# Substitutions in a minibinder against an EfeO-type cupredoxin-like protein

The target is an EfeO-type cupredoxin-like domain-containing protein from Candidatus Collierbacteria.

Target sequence: MIKRIILTSIVSLILAGCTPQAPSIATPGLPETGAVAGQPTQSQFSIKMAGYAYFPDSLTVSPSTTISITNDDFVFHTITSDDGEFDSGKVQPGIPGSVTAPNRSGRFPYHCISHQDMKGVIIVE

Starting binder, 67 residues: QYILREAIEGNGLKYFLGLRKEDGLYVVTARFEDPSYSARRKPFKRLKDAVKFYYDVAVELKFQLNQ

The site consists mostly of target loops. Target Phe74 lies against binder strand residues Leu17, Val28, Ala30, Arg40 and Lys42, and helix residues Phe53 and Val57. Further along the helix, Glu60, Leu61 and Gln64 meet target Val75, while binder Phe32, Tyr37 and Ser38 cover the target stretch from Gln92 to Ile95.

Every structure and outcome here is computed, and none comes from measurement. Each round makes substitutions in the best binder so far, called the reference.

## Round 1

The substitution p.Asp34Asn is predicted to be beneficial and gives the new reference. It removes a negative charge from a loop, but neither side chain has a steady target contact. The pose shifts and binder Val28 loses touch with target Phe74, so the contacts do not explain the gain.

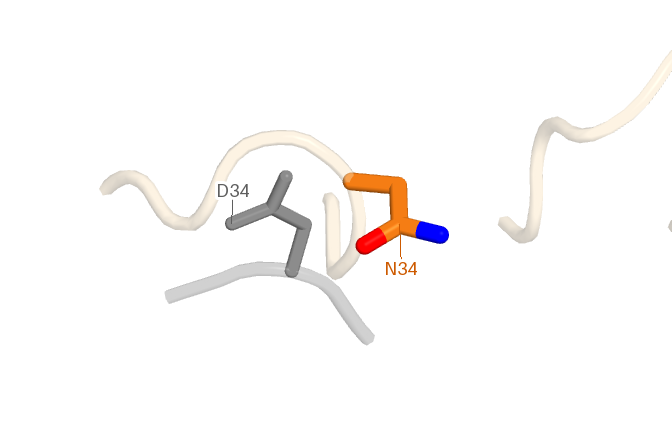
Close-up of p.Asp34Asn, old binder laid onto the new pose, with the old side chain gray and the new orange; target residues, otherwise blue, are too distant to appear. In every panel, a dashed line is a polar contact in that particular model; only those that persist from model to model count as bonds in the text.

## Round 2

Together, p.Lys42Arg, p.Phe53Tyr and p.Gln64Arg are far inferior by the score. In the reference, Lys42 and Phe53 flank target Phe74, while Gln64 rests against target Val75 and Phe76 and hydrogen-bonds to the latter's backbone. Bulkier or more polar groups may fit these hydrophobic residues poorly, but the variant cannot be placed reliably.

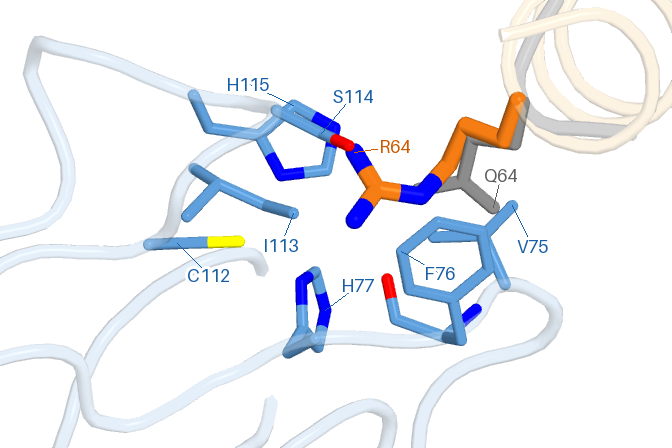
The p.Gln64Arg substitution overlaid on the earlier pose, near target Val75, Phe76, Ser114 and His115.

## Round 3

On its own, p.Phe53Gly is predicted to be deleterious. The binder's ring lay against target Phe74, and glycine makes no lasting contact. Lost aromatic packing is a likely cause, although glycine may also destabilize the helix.

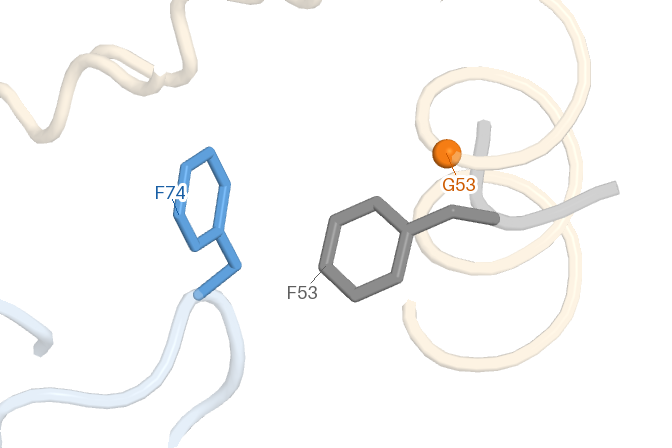
The p.Phe53Gly substitution beside target Phe74.

## Round 4

Combining p.Asn11Lys, p.Phe53Met and p.Gln64Val is predicted to be strongly deleterious, with no dependable pose. Loop residue Asn11 had no steady partner. Methionine lacks the ring that met target Phe74, and valine's side chain cannot hydrogen-bond to the target Phe76 backbone; either loss could matter.

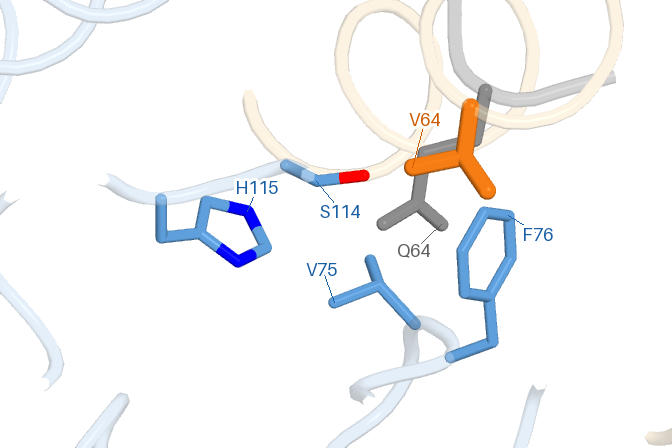
The p.Gln64Val substitution overlaid on the earlier pose, with target Val75, Phe76, Ser114 and His115.

## Round 5

The pair p.Phe32His and p.Leu61Arg is superior by the score and is carried forward. On strand 3, Phe32 touched target Pro93; histidine hydrogen-bonds to that residue's backbone and contacts target Ile95. On the helix, Leu61 touched target Val75; arginine reaches target Pro93 and hydrogen-bonds to Gln92.

As the pose shifts, binder Tyr15 moves its hydrogen bond from target Gln92 to the Phe74 backbone. Polar side chains may suit this loop's available hydrogen-bonding groups, but neither substitution can take sole credit.

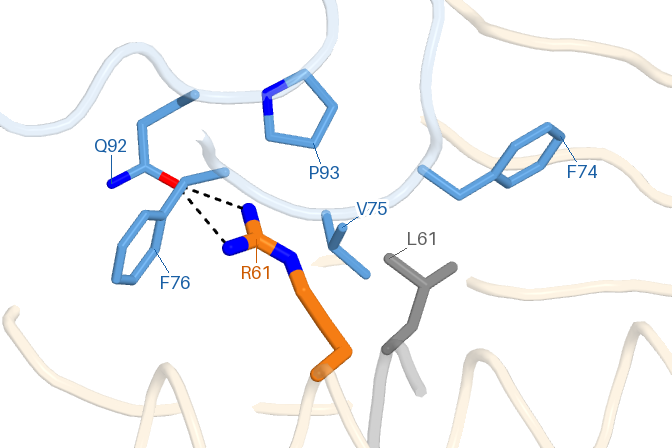
The p.Leu61Arg substitution among target Phe74, Val75, Phe76, Gln92 and Pro93.

## Round 6

The set p.Ala30Leu, p.Ser38Pro and p.Tyr55Phe is predicted to be neutral, so the reference stays. Leu30 keeps contact with target Phe74 and adds Pro93. Binder Pro38, which has no amide hydrogen, loses serine's backbone hydrogen bond with target Gly94, and position 55 has no steady contact either way. Gains and losses may cancel.

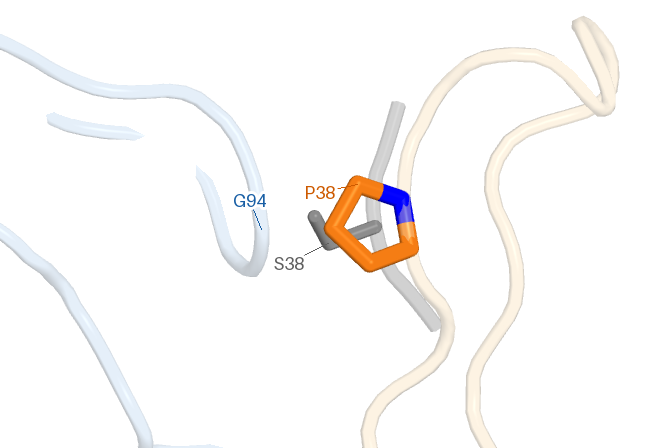
The p.Ser38Pro substitution next to target Gly94.

## Round 7

With p.Arg41Tyr and p.Arg61Gln, the design is far inferior by the score. Position 41, on strand 4, only grazes target Phe74 in either form. Gln61 settles against target Val75, giving up arginine's contacts with Gln92 and Pro93. Shorter reach may contribute, though the strand substitution could also be responsible.

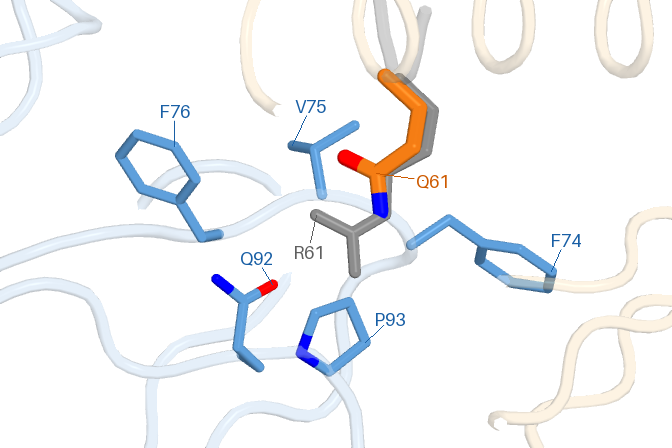
The p.Arg61Gln substitution with target Val75, Gln92 and Pro93.

## Round 8

Introducing p.Tyr15Arg, p.Phe53Ile and p.Val59Thr is predicted to be strongly deleterious. Tyr15 had bonded to the target Phe74 backbone and touched Pro93, Phe53 met target Phe74, and Val59 met target Ile6. No trustworthy pose emerges, perhaps because two aromatic rings leave the interface at once.

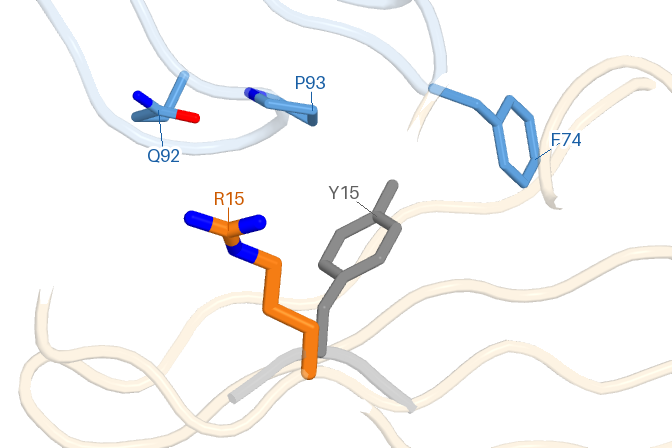
The p.Tyr15Arg substitution overlaid on the earlier pose, near target Phe74, Gln92 and Pro93.

## Round 9

The variant with p.Tyr15Gln, p.Leu17Gln and p.Phe53Leu is far inferior by the score, and its placement is uncertain. All three original residues contacted target Phe74. Two polar amides and a smaller aliphatic group probably make a poorer pocket for that ring.

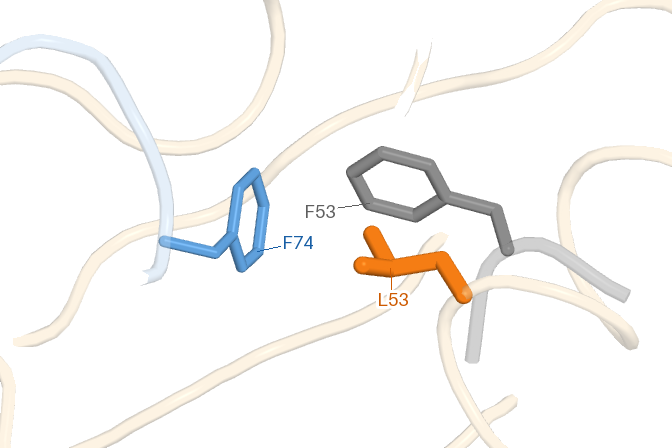
The p.Phe53Leu substitution overlaid on the earlier pose, beside target Phe74.

## Round 10

Together, p.Ala30Leu, p.Asn34Asp and p.Arg61Leu are predicted to be neutral and are not kept. Leu30 again adds target Pro93, position 34 still lacks a steady partner, and Leu61 returns to target Val75 without the bond to Gln92. Two earlier substitutions are thus undone at no clear cost. Leu30 may compensate, or those two may matter little here.

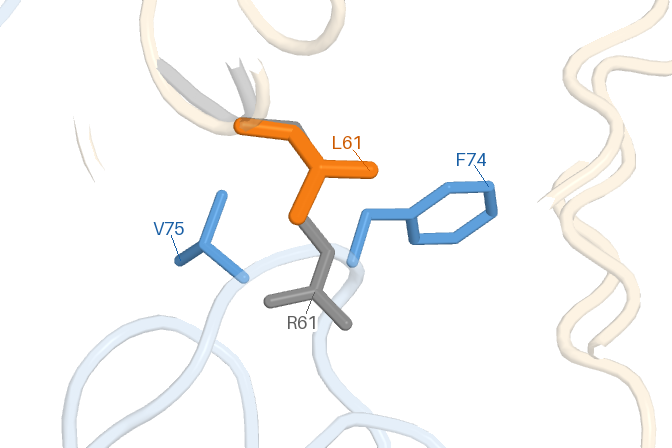
The p.Arg61Leu substitution near target Phe74 and Val75, with the old binder laid onto the new pose.

## Round 11

Pairing p.His32Asn with p.Glu60Phe is predicted to be strongly deleterious. Asn32 loses the bond to target Pro93 and merely brushes Ile95. Phe60 lies against target Val75 and His115 but cannot reproduce glutamate's hydrogen bonds to target Tyr52 and His115. These polar partners plausibly favor an acceptor over a nonpolar ring.

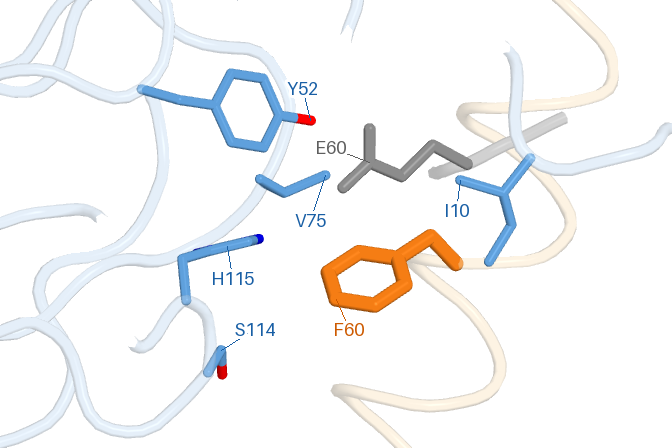
The p.Glu60Phe substitution with target Tyr52, Val75 and His115.

## Round 12

The substitutions p.Phe63Val and p.Gln67Glu leave the score about level, and the reference stands. Helix position 63 has no steady contact before or after. The terminal Glu67 gains a salt bridge to target Lys90, which may be worth little at an exposed, mobile chain end.

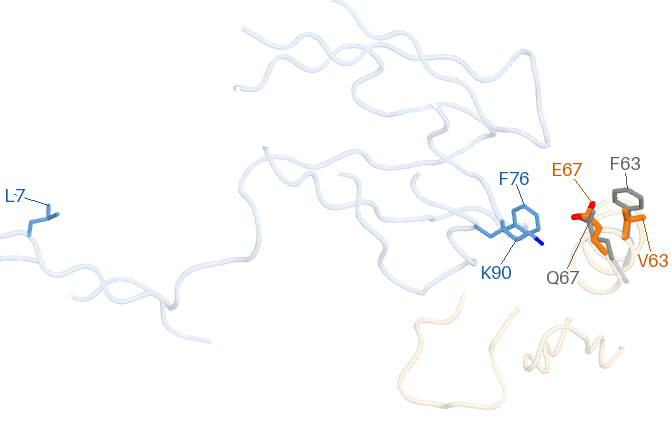
The p.Gln67Glu and p.Phe63Val substitutions with target Leu7, Phe76 and Lys90.

## Round 13

The combination of p.Leu13Ser, p.Tyr37Glu and p.Glu60Phe is far inferior by the score and yields no reliable pose. Leu13 had rested on target Gln92, and Tyr37 on target Ile95. Smaller polar replacements may forfeit that packing, while phenylalanine again removes the carboxylate that bonded to target Tyr52 and His115.

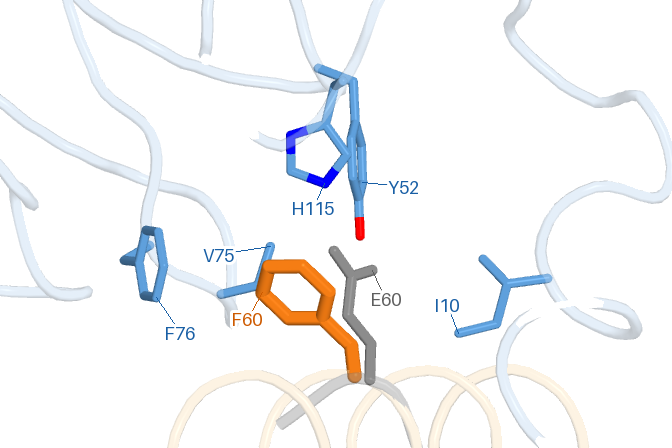
The p.Glu60Phe substitution overlaid on the earlier pose, near target Tyr52, Val75, Phe76 and His115.

## Round 14

Making p.Ser38Pro and p.Phe63Glu is predicted to be neutral, and neither is retained. Position 63 still has no steady partner, and Pro38 again loses the backbone bond with target Gly94. As in round 6, that bond appears dispensable.

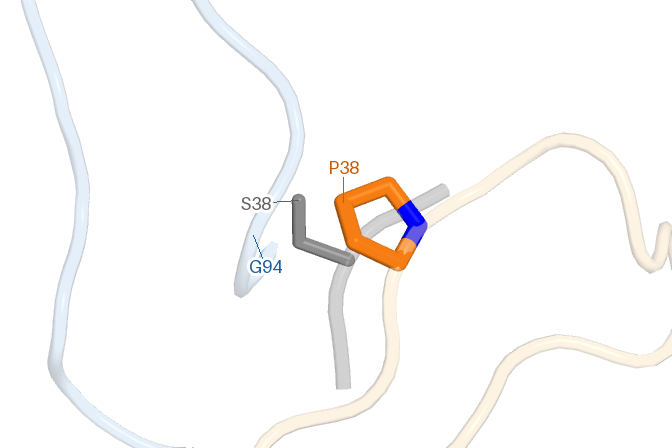
The p.Ser38Pro substitution beside target Gly94.

## Round 15

The design carrying p.Arg41Gln, p.Glu60Asp and p.Phe63Tyr is inferior by the score. Asp60 preserves the hydrogen bonds to target Tyr52 and His115, while Gln41 and Tyr63 only skim target Phe74 and Ser114, respectively. Binder Gln64 and Gln67 gain bonds to target Ser114, but binder His32 and Arg61 lose contacts with target Pro93. The shorter aspartate may keep its partners by drawing the binder away from that loop.

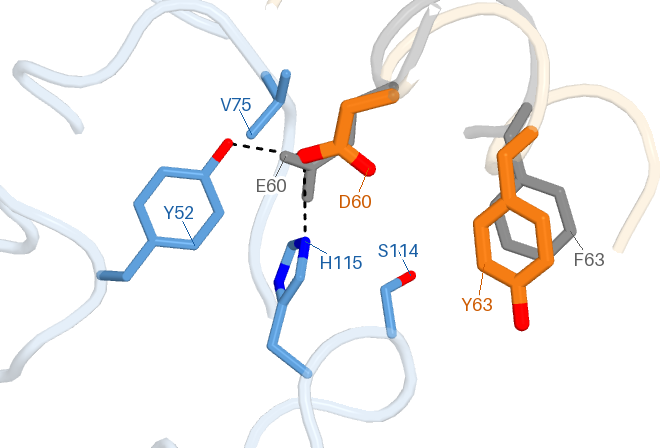
The p.Glu60Asp and p.Phe63Tyr substitutions near target Tyr52, Val75, Ser114 and His115, with the old binder laid onto the new pose.

## Round 16

Jointly, p.Arg40Lys, p.Arg61Gln and p.Asn66Val are predicted to be strongly deleterious. Lys40 stays against target Asp72 and Phe74 and forms a salt bridge with Asp72. Gln61 trades target Gln92 and Pro93 for a bond to the Phe74 backbone, and position 66 has no steady contact. Gln61 also featured in round 7, making it a suspect, although round 10 shows that arginine can be replaced in some settings.

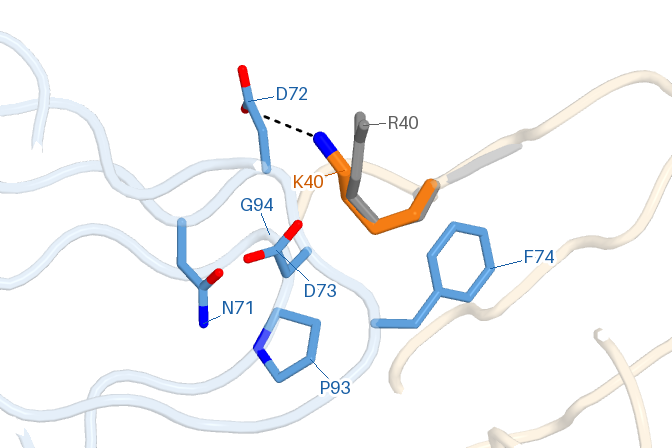
The p.Arg40Lys substitution near target Asn71, Asp72, Asp73 and Phe74, with the old binder laid onto the new pose.

## Round 17

With p.Leu13His, p.Tyr15Phe and p.Gln64Gly, the binder is far inferior by the score and cannot be positioned with confidence. Histidine replaces the leucine beside target Gln92, Phe15 lacks the hydroxyl for bonding to the target backbone, and Gly64 has no side chain to offer target Val75 and Phe76. Any of these could contribute.

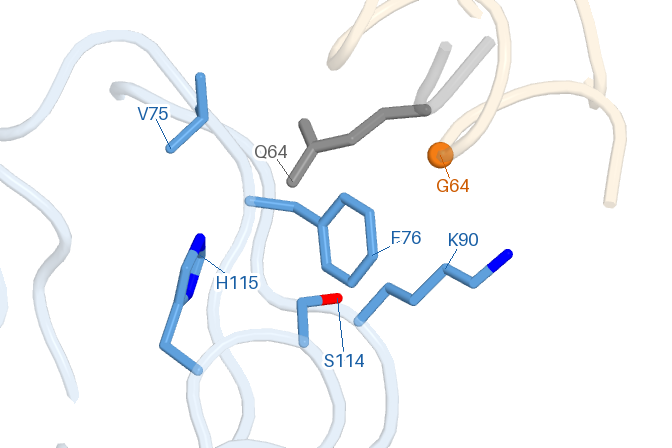
The p.Gln64Gly substitution with target Val75, Phe76, Lys90, Ser114 and His115.

## Round 18

Alone, p.Asn66Arg is predicted to be neutral and is not adopted. Neither residue at this helix position engages the target steadily, so the added charge presumably finds no useful partner.

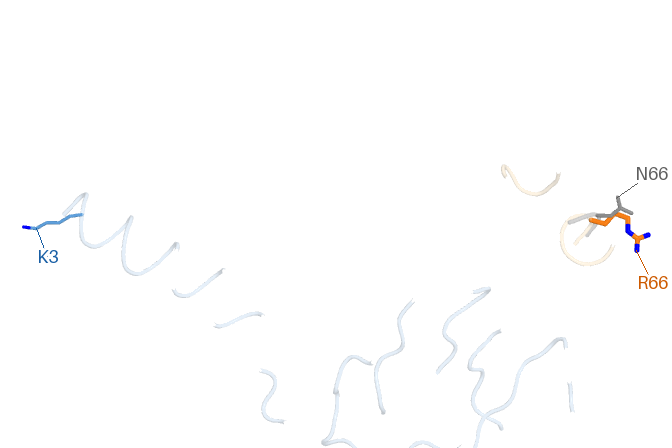
The p.Asn66Arg substitution with target Lys3.

## Round 19

The set p.Arg5Glu, p.Ala30Leu and p.Arg40Asn is predicted to be beneficial and becomes the reference. Asn40 retains packing against target Asp72 and Phe74 and adds hydrogen bonds to the backbone of target Asn71 and Asp73. Leu30 spans target Phe74 and Pro93, while position 5, on strand 1, has no steady contact. Binder Tyr15 switches its bond to the target Pro93 backbone, and binder His32 loses its contacts.

Since Leu30 appeared in two neutral variants, the fit of asparagine's compact amide to the loop backbone is an appealing explanation, but no variant isolates it.

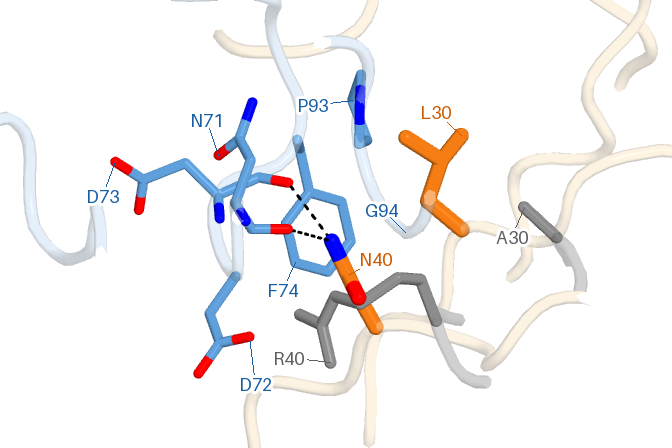
The p.Arg40Asn and p.Ala30Leu substitutions with target Asn71, Asp72, Asp73, Phe74 and Pro93.

## The final design and what the target favors

The best design comes from round 19 and carries p.Arg5Glu, p.Ala30Leu, p.Phe32His, p.Asp34Asn, p.Arg40Asn and p.Leu61Arg. It is far superior to the start by the score, and its interface is predicted with confidence.

Final binder: QYILEEAIEGNGLKYFLGLRKEDGLYVVTLRHENPSYSANRKPFKRLKDAVKFYYDVAVERKFQLNQ

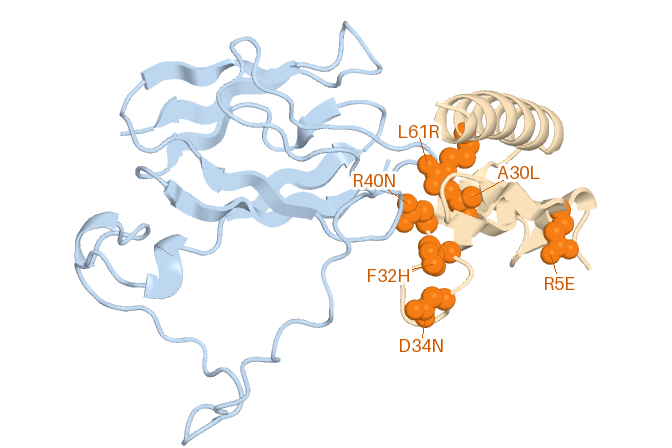
The final complex, with the target pale blue, the binder pale orange and side chains that differ from the start as orange spheres.

The predictions favor a largely hydrophobic pocket for target Phe74, built from binder Leu17, Val28, Leu30, Phe53 and Val57, with Lys42 alongside. Phenylalanine is the best-supported choice at 53: every variant replacing it fares worse, though only glycine is tested alone. Binder Leu13 and Tyr37 extend the packing to target Gln92 and Ile95.

Around the pocket, the predictions favor hydrogen-bonding side chains of suitable length. Binder Asn40, Tyr15 and Gln64 engage the target's loop backbone, Glu60 pairs with target Tyr52 and His115, and Arg61 reaches target Gln92.

They disfavor shrinking the pocket's aromatic residues or making its lining polar, replacing Tyr15, Glu60 or Gln64, and placing glutamine at 61, although this evidence comes mostly from combined substitutions. New charges at binder positions 63, 66 and 67 bring no predicted benefit, even when a salt bridge forms.